Mutating a nanobody against a DUF721 protein

The target is a DUF721 domain-containing protein from Archangium: MMLPTMARRDPQTLEQLLPRVLARLAEQSGKAQSLVPVWNATVGPHISKHTRPYTLEAGELVITVASAEWAHTLSRQEPSLREQLNARLGTGAVSALVFRLE

The starting nanobody, numbered sequentially rather than by an antibody scheme, is: QVQLVESGGGLVQAGGSLTLSCVASGRTSSIYDTGWFRQAPGKEREFVAAIDRSGGSTNYADSVKGRFTISRDDAKNTVYLQMNSLKPEETAVYYCAALVRVGRTGGIYFRGYWGQGTQVTVSS

Computed backbone of the complex, before any changes:
Amino acid sequence: MMLPTMARRDPQTLEQLLPRVLARLAEQSGKAQSLVPVWNATVGPHISKHTRPYTLEAGELVITVASAEWAHTLSRQEPSLREQLNARLGTGAVSALVFRLE
Amino acid sequence: QVQLVESGGGLVQAGGSLTLSCVASGRTSSIYDTGWFRQAPGKEREFVAAIDRSGGSTNYADSVKGRFTISRDDAKNTVYLQMNSLKPEETAVYYCAALVRVGRTGGIYFRGYWGQGTQVTVSS
Repeated sequence: MMLPTMARRDPQTLEQLLPRVLARLAEQSGKAQSLVPVWNATVGPHISKHTRPYTLEAGELVITVASAEWAHTLSRQEPSLREQLNARLGTGAVSALVFRLE
Repeated sequence: QVQLVESGGGLVQAGGSLTLSCVASGRTSSIYDTGWFRQAPGKEREFVAAIDRSGGSTNYADSVKGRFTISRDDAKNTVYLQMNSLKPEETAVYYCAALVRVGRTGGIYFRGYWGQGTQVTVSS
């Protein structure tokens, strides 16, 4: 008797949208919705309630923020945020952060 | 564009004082606020102090309150960080950073600009 492998989730779960694939899709479309999970994992649940990826074009990631205070908060962390994002998305995926008020 | 150049770093003995300067050039009227950050070897960059463009609001990290003072001179487009009672653990590269409103249609956009940093070394 063999267990049916059709119910295994390893291919779908383990291949659920590798961050580098998500970065490629975002670059092709210019829209950064596919990056929401990576963004949320990078900044955590508190910050992610007030921020979201908006566009990614030519390495420029625009983050929509709820207030100028959130732009202050994120800009103070920008070098670290870029490093963390690129560790997940691939070297050079994000070259600059820009913040857009809602 | 905005460019930031730090100066005033150097070697100082523990308990000593040092003043850092950050001179801004370019579209300085678009600066929203300016601040100082530092990064010690092997550590993450951390916030030190900030001052807003109207010059009224200052903010400091708890570790430097009472010892460090941020100020600005609008005529010189310069922001200063006066550091008193320096401790050896404050040895770091100090960076000036500014949050700048950038001109784009379709919203209000900000971008951060950073200087190259200036080394501060506090010997015991």

All structures and changes in binding described here are computed predictions, not measurements.

The first variant carries F110L in the nanobody's CDR3, and the predicted binding call is a gain. The phenylalanine rests against target A68, A71 and L101, with a backbone hydrogen bond to target F99. Leucine keeps that bond and the L101 contact but leaves the alanines. The pose shifts, bringing nanobody Y32 onto target L101 and framework F37 from target R76 to H72. The smaller side chain may let the surfaces settle together better. This becomes the parent sequence.

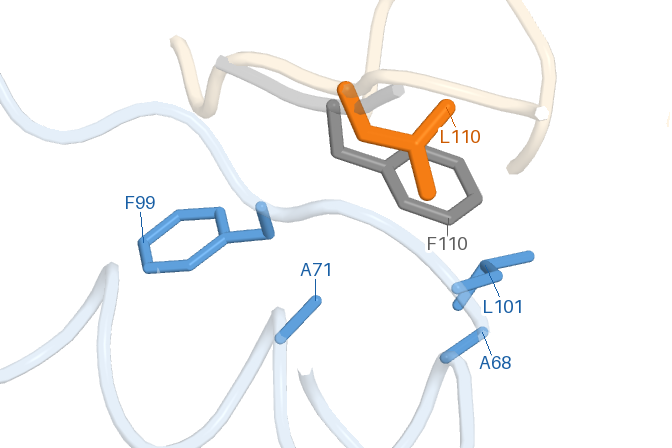
F110L with target A68, A71, F99 and L101, the old side chain in gray, the new one in orange and target residues in blue. Only one of the repeated predictions is pictured each time, with dashes for its possible hydrogen bonds; the description keeps to bonds found in a majority of the models.

A variant combining D33R in CDR1 with V102I, I108P and G112S in CDR3 should bind far less tightly than the parent sequence. The mutated residues largely keep their contacts: R33 still hydrogen-bonds to target H72, and P108 still meets target L101. Elsewhere, hydrogen bonds from nanobody Y109 to target R100 and from nanobody W114 to target S75 disappear. Proline might strain the loop, but no mutation can be singled out.

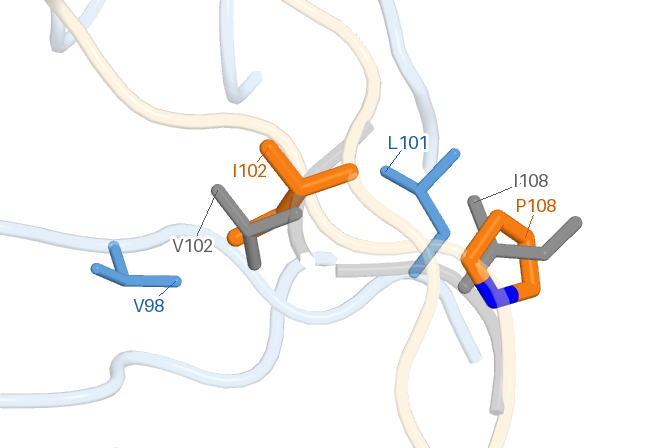
I108P and V102I with target V98 and L101.

With L99Y in CDR3, the predicted affinity is far lower than the parent's. The leucine nestles against A68, A71 and H72 on a target helix, whereas the tyrosine variant cannot be placed reliably. Alanines allow a close approach, which probably leaves little room for a long ring with a polar tip.

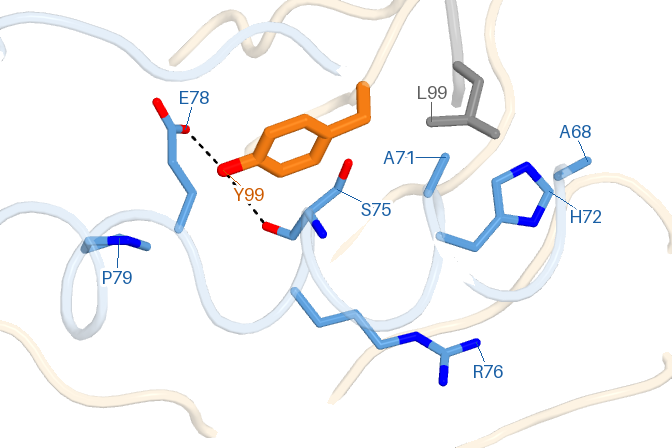
L99Y with target A68, A71, H72, S75, R76, E78 and P79.

The sequence containing R111M, also in CDR3, is predicted to bind much more loosely. The arginine lies against target V98, and with methionine no dependable complex emerges. Methionine ought to suit a valine neighbor, so that contact does not explain the loss. The positive charge may matter.

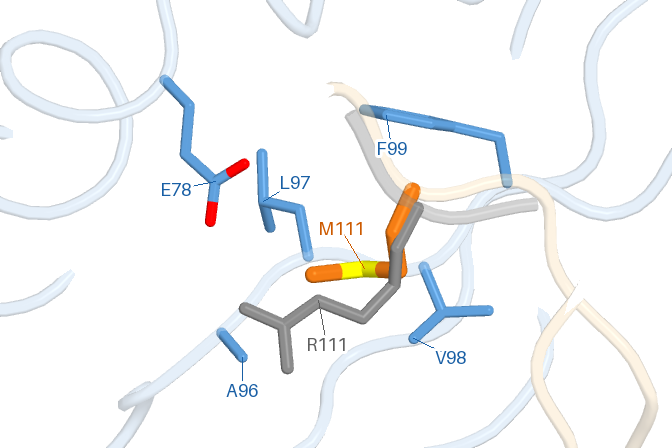
R111M laid onto the parent's pose, with target E78, A96, L97, V98 and F99.

For I108S, the computed call is a large loss. The isoleucine pairs its backbone with target L101 and leans its side chain on the same residue, while the serine variant has no well-defined binding mode. Serine could make the backbone bond, so the likelier deficit is nonpolar surface or isoleucine's preference for an extended backbone.

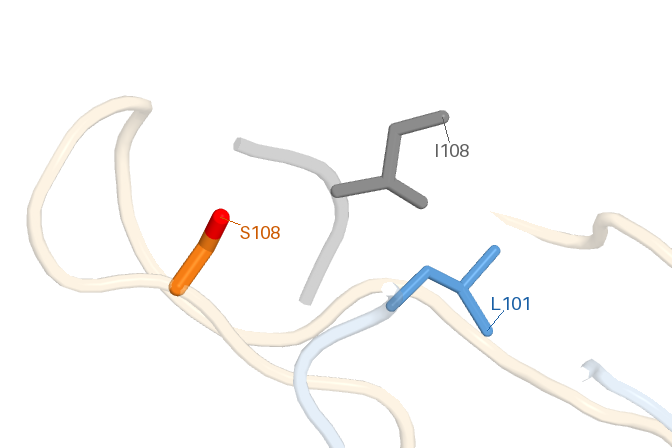
I108S laid onto the parent's pose, with target L101.

The D33S variant should bind about as well as the parent sequence. Aspartate and serine both hydrogen-bond to target H72, which suggests that the negative charge is dispensable in this pose. The parent keeps D33.

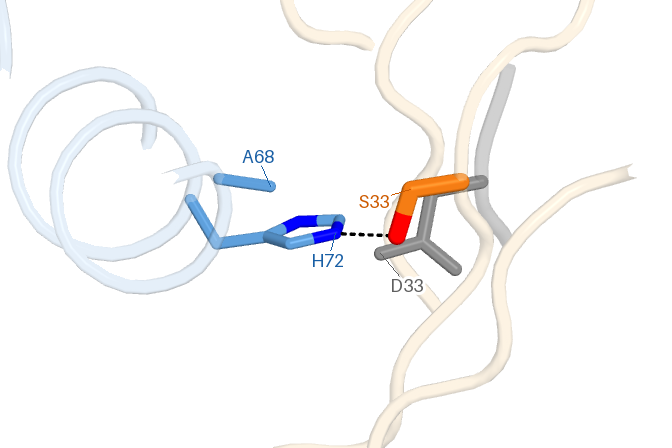
D33S with target A68 and H72.

With R104K in CDR3, the modelled affinity seems about the same. Lysine takes over arginine's salt bridge to target E60, which apparently accepts either cation. This mutation is not carried forward either.

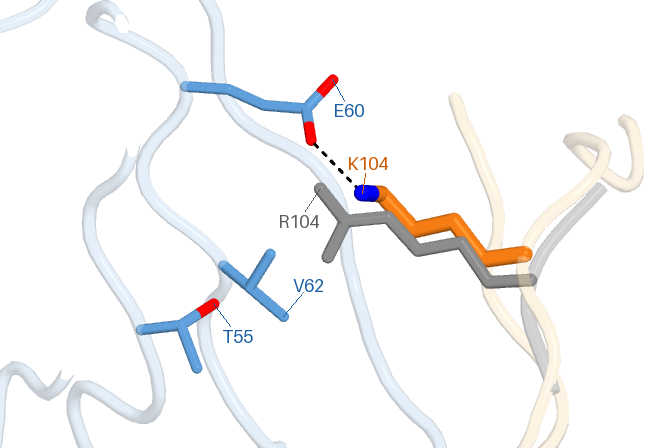
R104K with target T55, E60 and V62.

The sequence containing Y113Q, at the end of CDR3, is expected to bind far more loosely. The tyrosine only grazes target S75, yet the glutamine variant has no reliable placement. So slight a contact cannot account for that; perhaps the ring supports the loop itself.

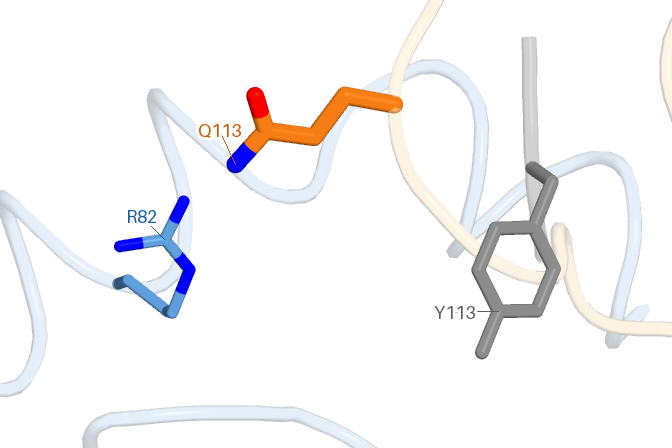
Y113Q laid onto the parent's pose, with target R82.

For A97S, I108A, L110E and G112A together, all in CDR3, the predicted call is a heavy loss. In the parent, A97 brushes target H72, G112 brushes target S75 and F99, and I108 and L110 both contact target L101. The variant yields no trustworthy complex. Trimming one of that leucine's partners and charging the other is a plausible cause, though the mutations are not separated.

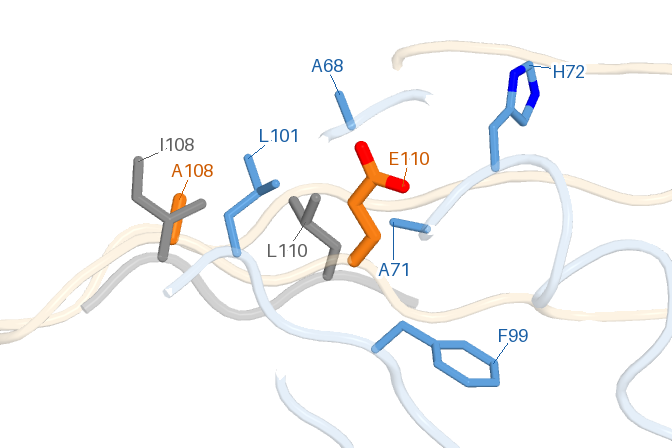
L110E and I108A with target A68, A71, H72, F99 and L101.

The R111W variant should bind far less tightly than the parent sequence. Arginine's contact with target V98 gives way to an uncertain pose. Both a flexible and an aromatic hydrophobe fare badly here, strengthening the suspicion that arginine's charged end is useful.

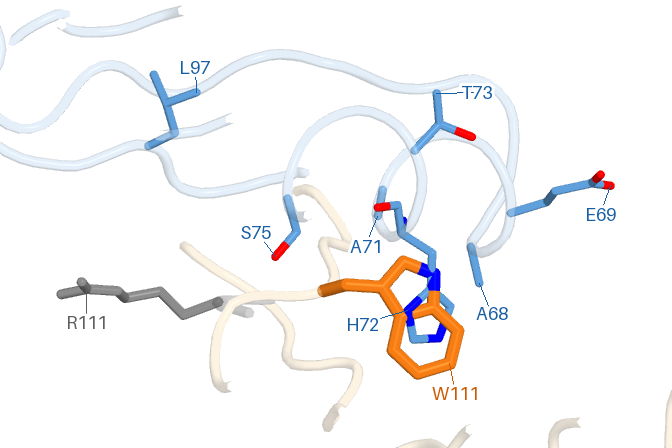
R111W laid onto the parent's pose, with target A68, E69, A71, H72, T73, S75 and L97.

With Y32D in CDR1, the computed affinity falls far below the parent's. The tyrosine sits against target L101, and the aspartate variant finds no convincing position. A short carboxylate is presumably a poor substitute for a ring beside a leucine.

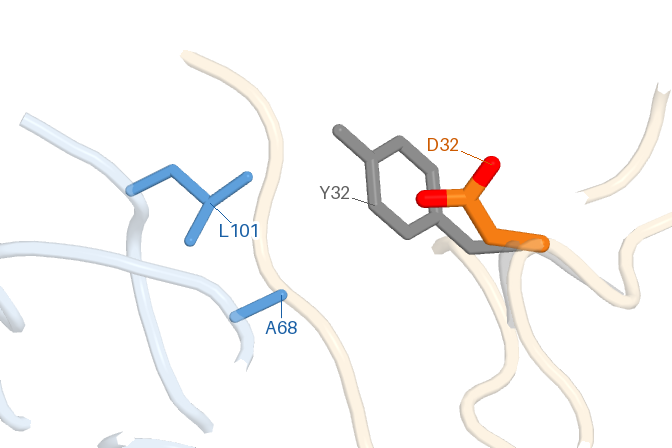
Y32D laid onto the parent's pose, with target A68 and L101.

The sequence containing L110R is predicted to bind much more weakly. The leucine touches target L101 and bonds through its backbone to target F99, but no credible arrangement is found with arginine. Since phenylalanine is accommodated and leucine preferred, the site probably wants a compact hydrophobe and resists burying a charge.

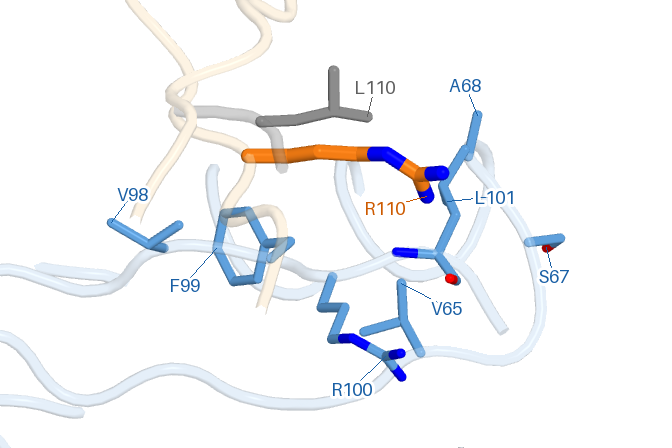
L110R laid onto the parent's pose, with target V65, S67, A68, V98, F99, R100 and L101.

The predicted call for V102P in CDR3 is a large loss. Valine makes only glancing contact with target V98, and the proline variant cannot be positioned with confidence. I suspect the loop's shape, since proline restricts the backbone and removes an amide hydrogen.

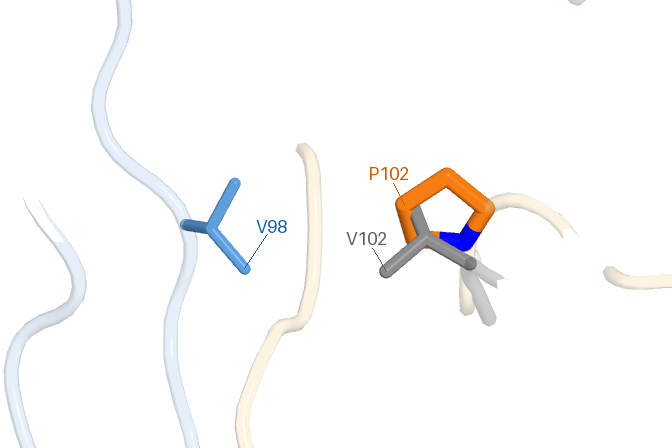
V102P laid onto the parent's pose, with target V98.

The G112T variant should bind more tightly than the parent sequence. Where glycine skims target S75 and F99, threonine hydrogen-bonds to target E78, a natural acceptor for a hydroxyl. The pose also shifts: nanobody F37 moves from target H72 to R76 and P79, and nanobody Y32 leaves target L101. The gain may reflect both the bond and the repositioning. This variant is the new parent.

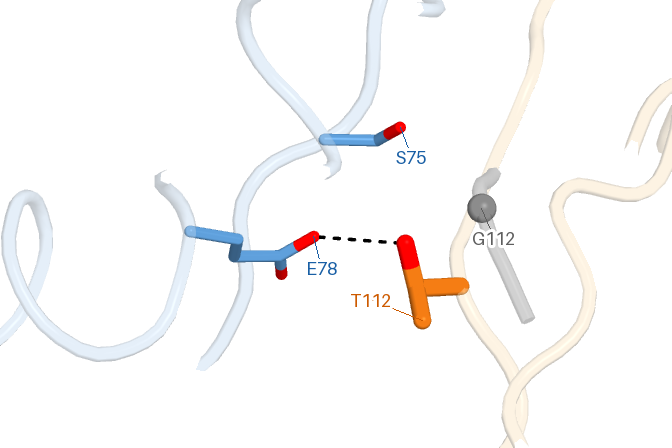
G112T with target S75 and E78.

With D33R, D52K in CDR2, R104H and the reversion T112G together, the predicted affinity is higher than the parent's. Like aspartate, R33 hydrogen-bonds to target H72, but it also reaches A68 and forms a salt bridge with E69 on that helix. H104 holds target E60 by a hydrogen bond instead of a salt bridge, position 52 has no steady target contact before or after, and G112 gives up the bond to target E78.

The pose shifts again, returning nanobody Y32 to target L101 and nanobody F37 to target H72. Nanobody E44 moves away from the like-charged target E83, although nanobody R45 comes close to target R76. The new salt bridge is an appealing explanation, but it is not isolated, and D33R also appears in the earlier combination that fares badly. All these mutations pass into the parent sequence.

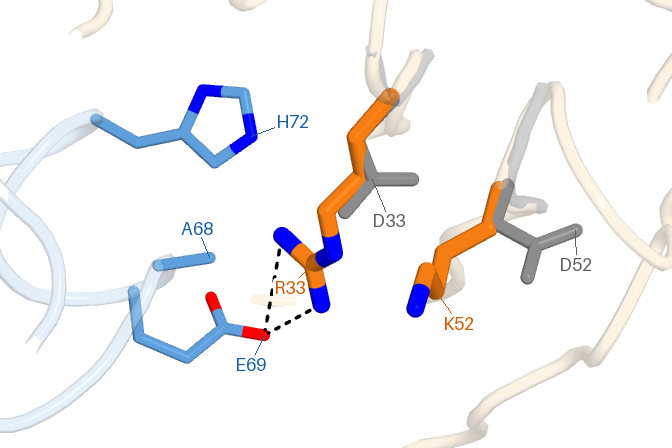
D33R and D52K with target A68, E69 and H72, the old nanobody laid onto the new pose.

The sequence containing Y32R, Y109R, L110M and Y113I is expected to bind far more loosely. In the parent, Y109 of CDR3 spreads across target V62, V98 and R100 and hydrogen-bonds to R100, while Y32 and L110 meet target L101 and Y113 grazes target S75. The variant has no dependable pose. Arginines in place of rings could spoil the nonpolar fit and repel target R100, but the blame cannot be divided.

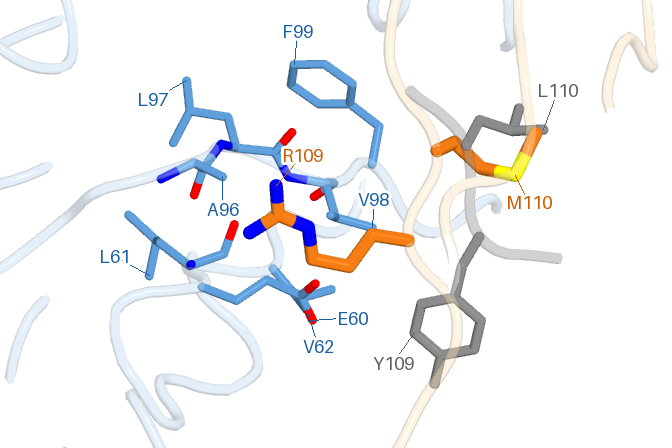
Y109R and L110M laid onto the parent's pose, with target E60, L61, V62, A96, L97, V98 and F99.

For Y32L, L99Q, Y109Q and L110M together, the computed call is a large loss, and the complex is again left undefined. Glutamines replace the leucine facing target A68, A71 and H72 and the tyrosine covering target V62, V98 and R100, plausibly weakening both patches. The conservative changes beside target L101, Y32L and L110M, cannot be judged separately.

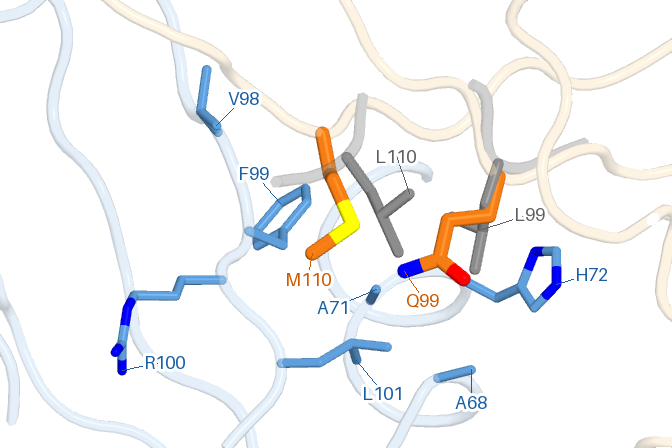
L99Q and L110M laid onto the parent's pose, with target A68, A71, H72, V98, F99, R100 and L101.

The best design overall carries D33R, D52K, R104H and F110L. It is predicted to bind far better than the starting nanobody, with a confidently modelled interface. Its sequence is: QVQLVESGGGLVQAGGSLTLSCVASGRTSSIYRTGWFRQAPGKEREFVAAIKRSGGSTNYADSVKGRFTISRDDAKNTVYLQMNSLKPEETAVYYCAALVRVGHTGGIYLRGYWGQGTQVTVSS

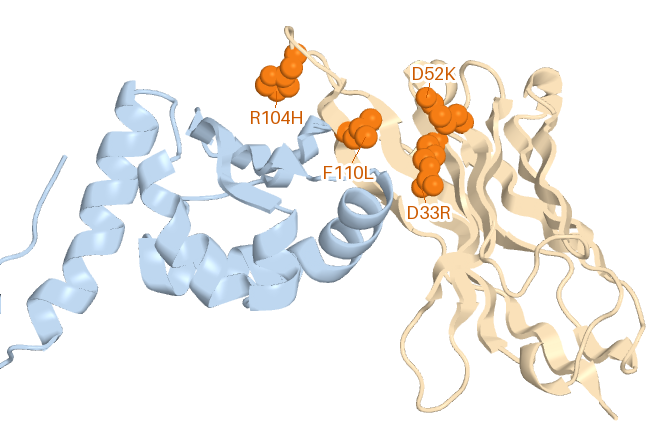
The whole final complex, with the target in pale blue, the nanobody in pale orange and side chains that differ from the start as orange spheres.

The predictions favor a nanobody whose CDR3 pairs with the target strand from V98 to L101, with backbone bonds from positions 106, 108 and 110. They favor nonpolar cover for target L101 from Y32, I108 and L110, with leucine preferred to phenylalanine at 110, and they retain Y109 across target V62, V98 and R100. On the target helix, A68, A71 and H72 suit a leucine at nanobody position 99, with framework F37 and W114 also meeting H72.

The target's glutamates suit cations or hydrogen-bond donors. In the final model, nanobody R111 forms a salt bridge with target E78, which may explain its sensitivity, and nanobody R33 pairs with target E69. Arginine, lysine and histidine at 104 can each engage target E60, and threonine at 112 helps in one background but is not required.

The predictions argue against charged or small polar side chains around target L101, tyrosine at nanobody position 99, hydrophobic replacements for R111, proline at 102 and glutamine at 113. Those last positions are a reminder that a residue with little target contact may still be hard to replace.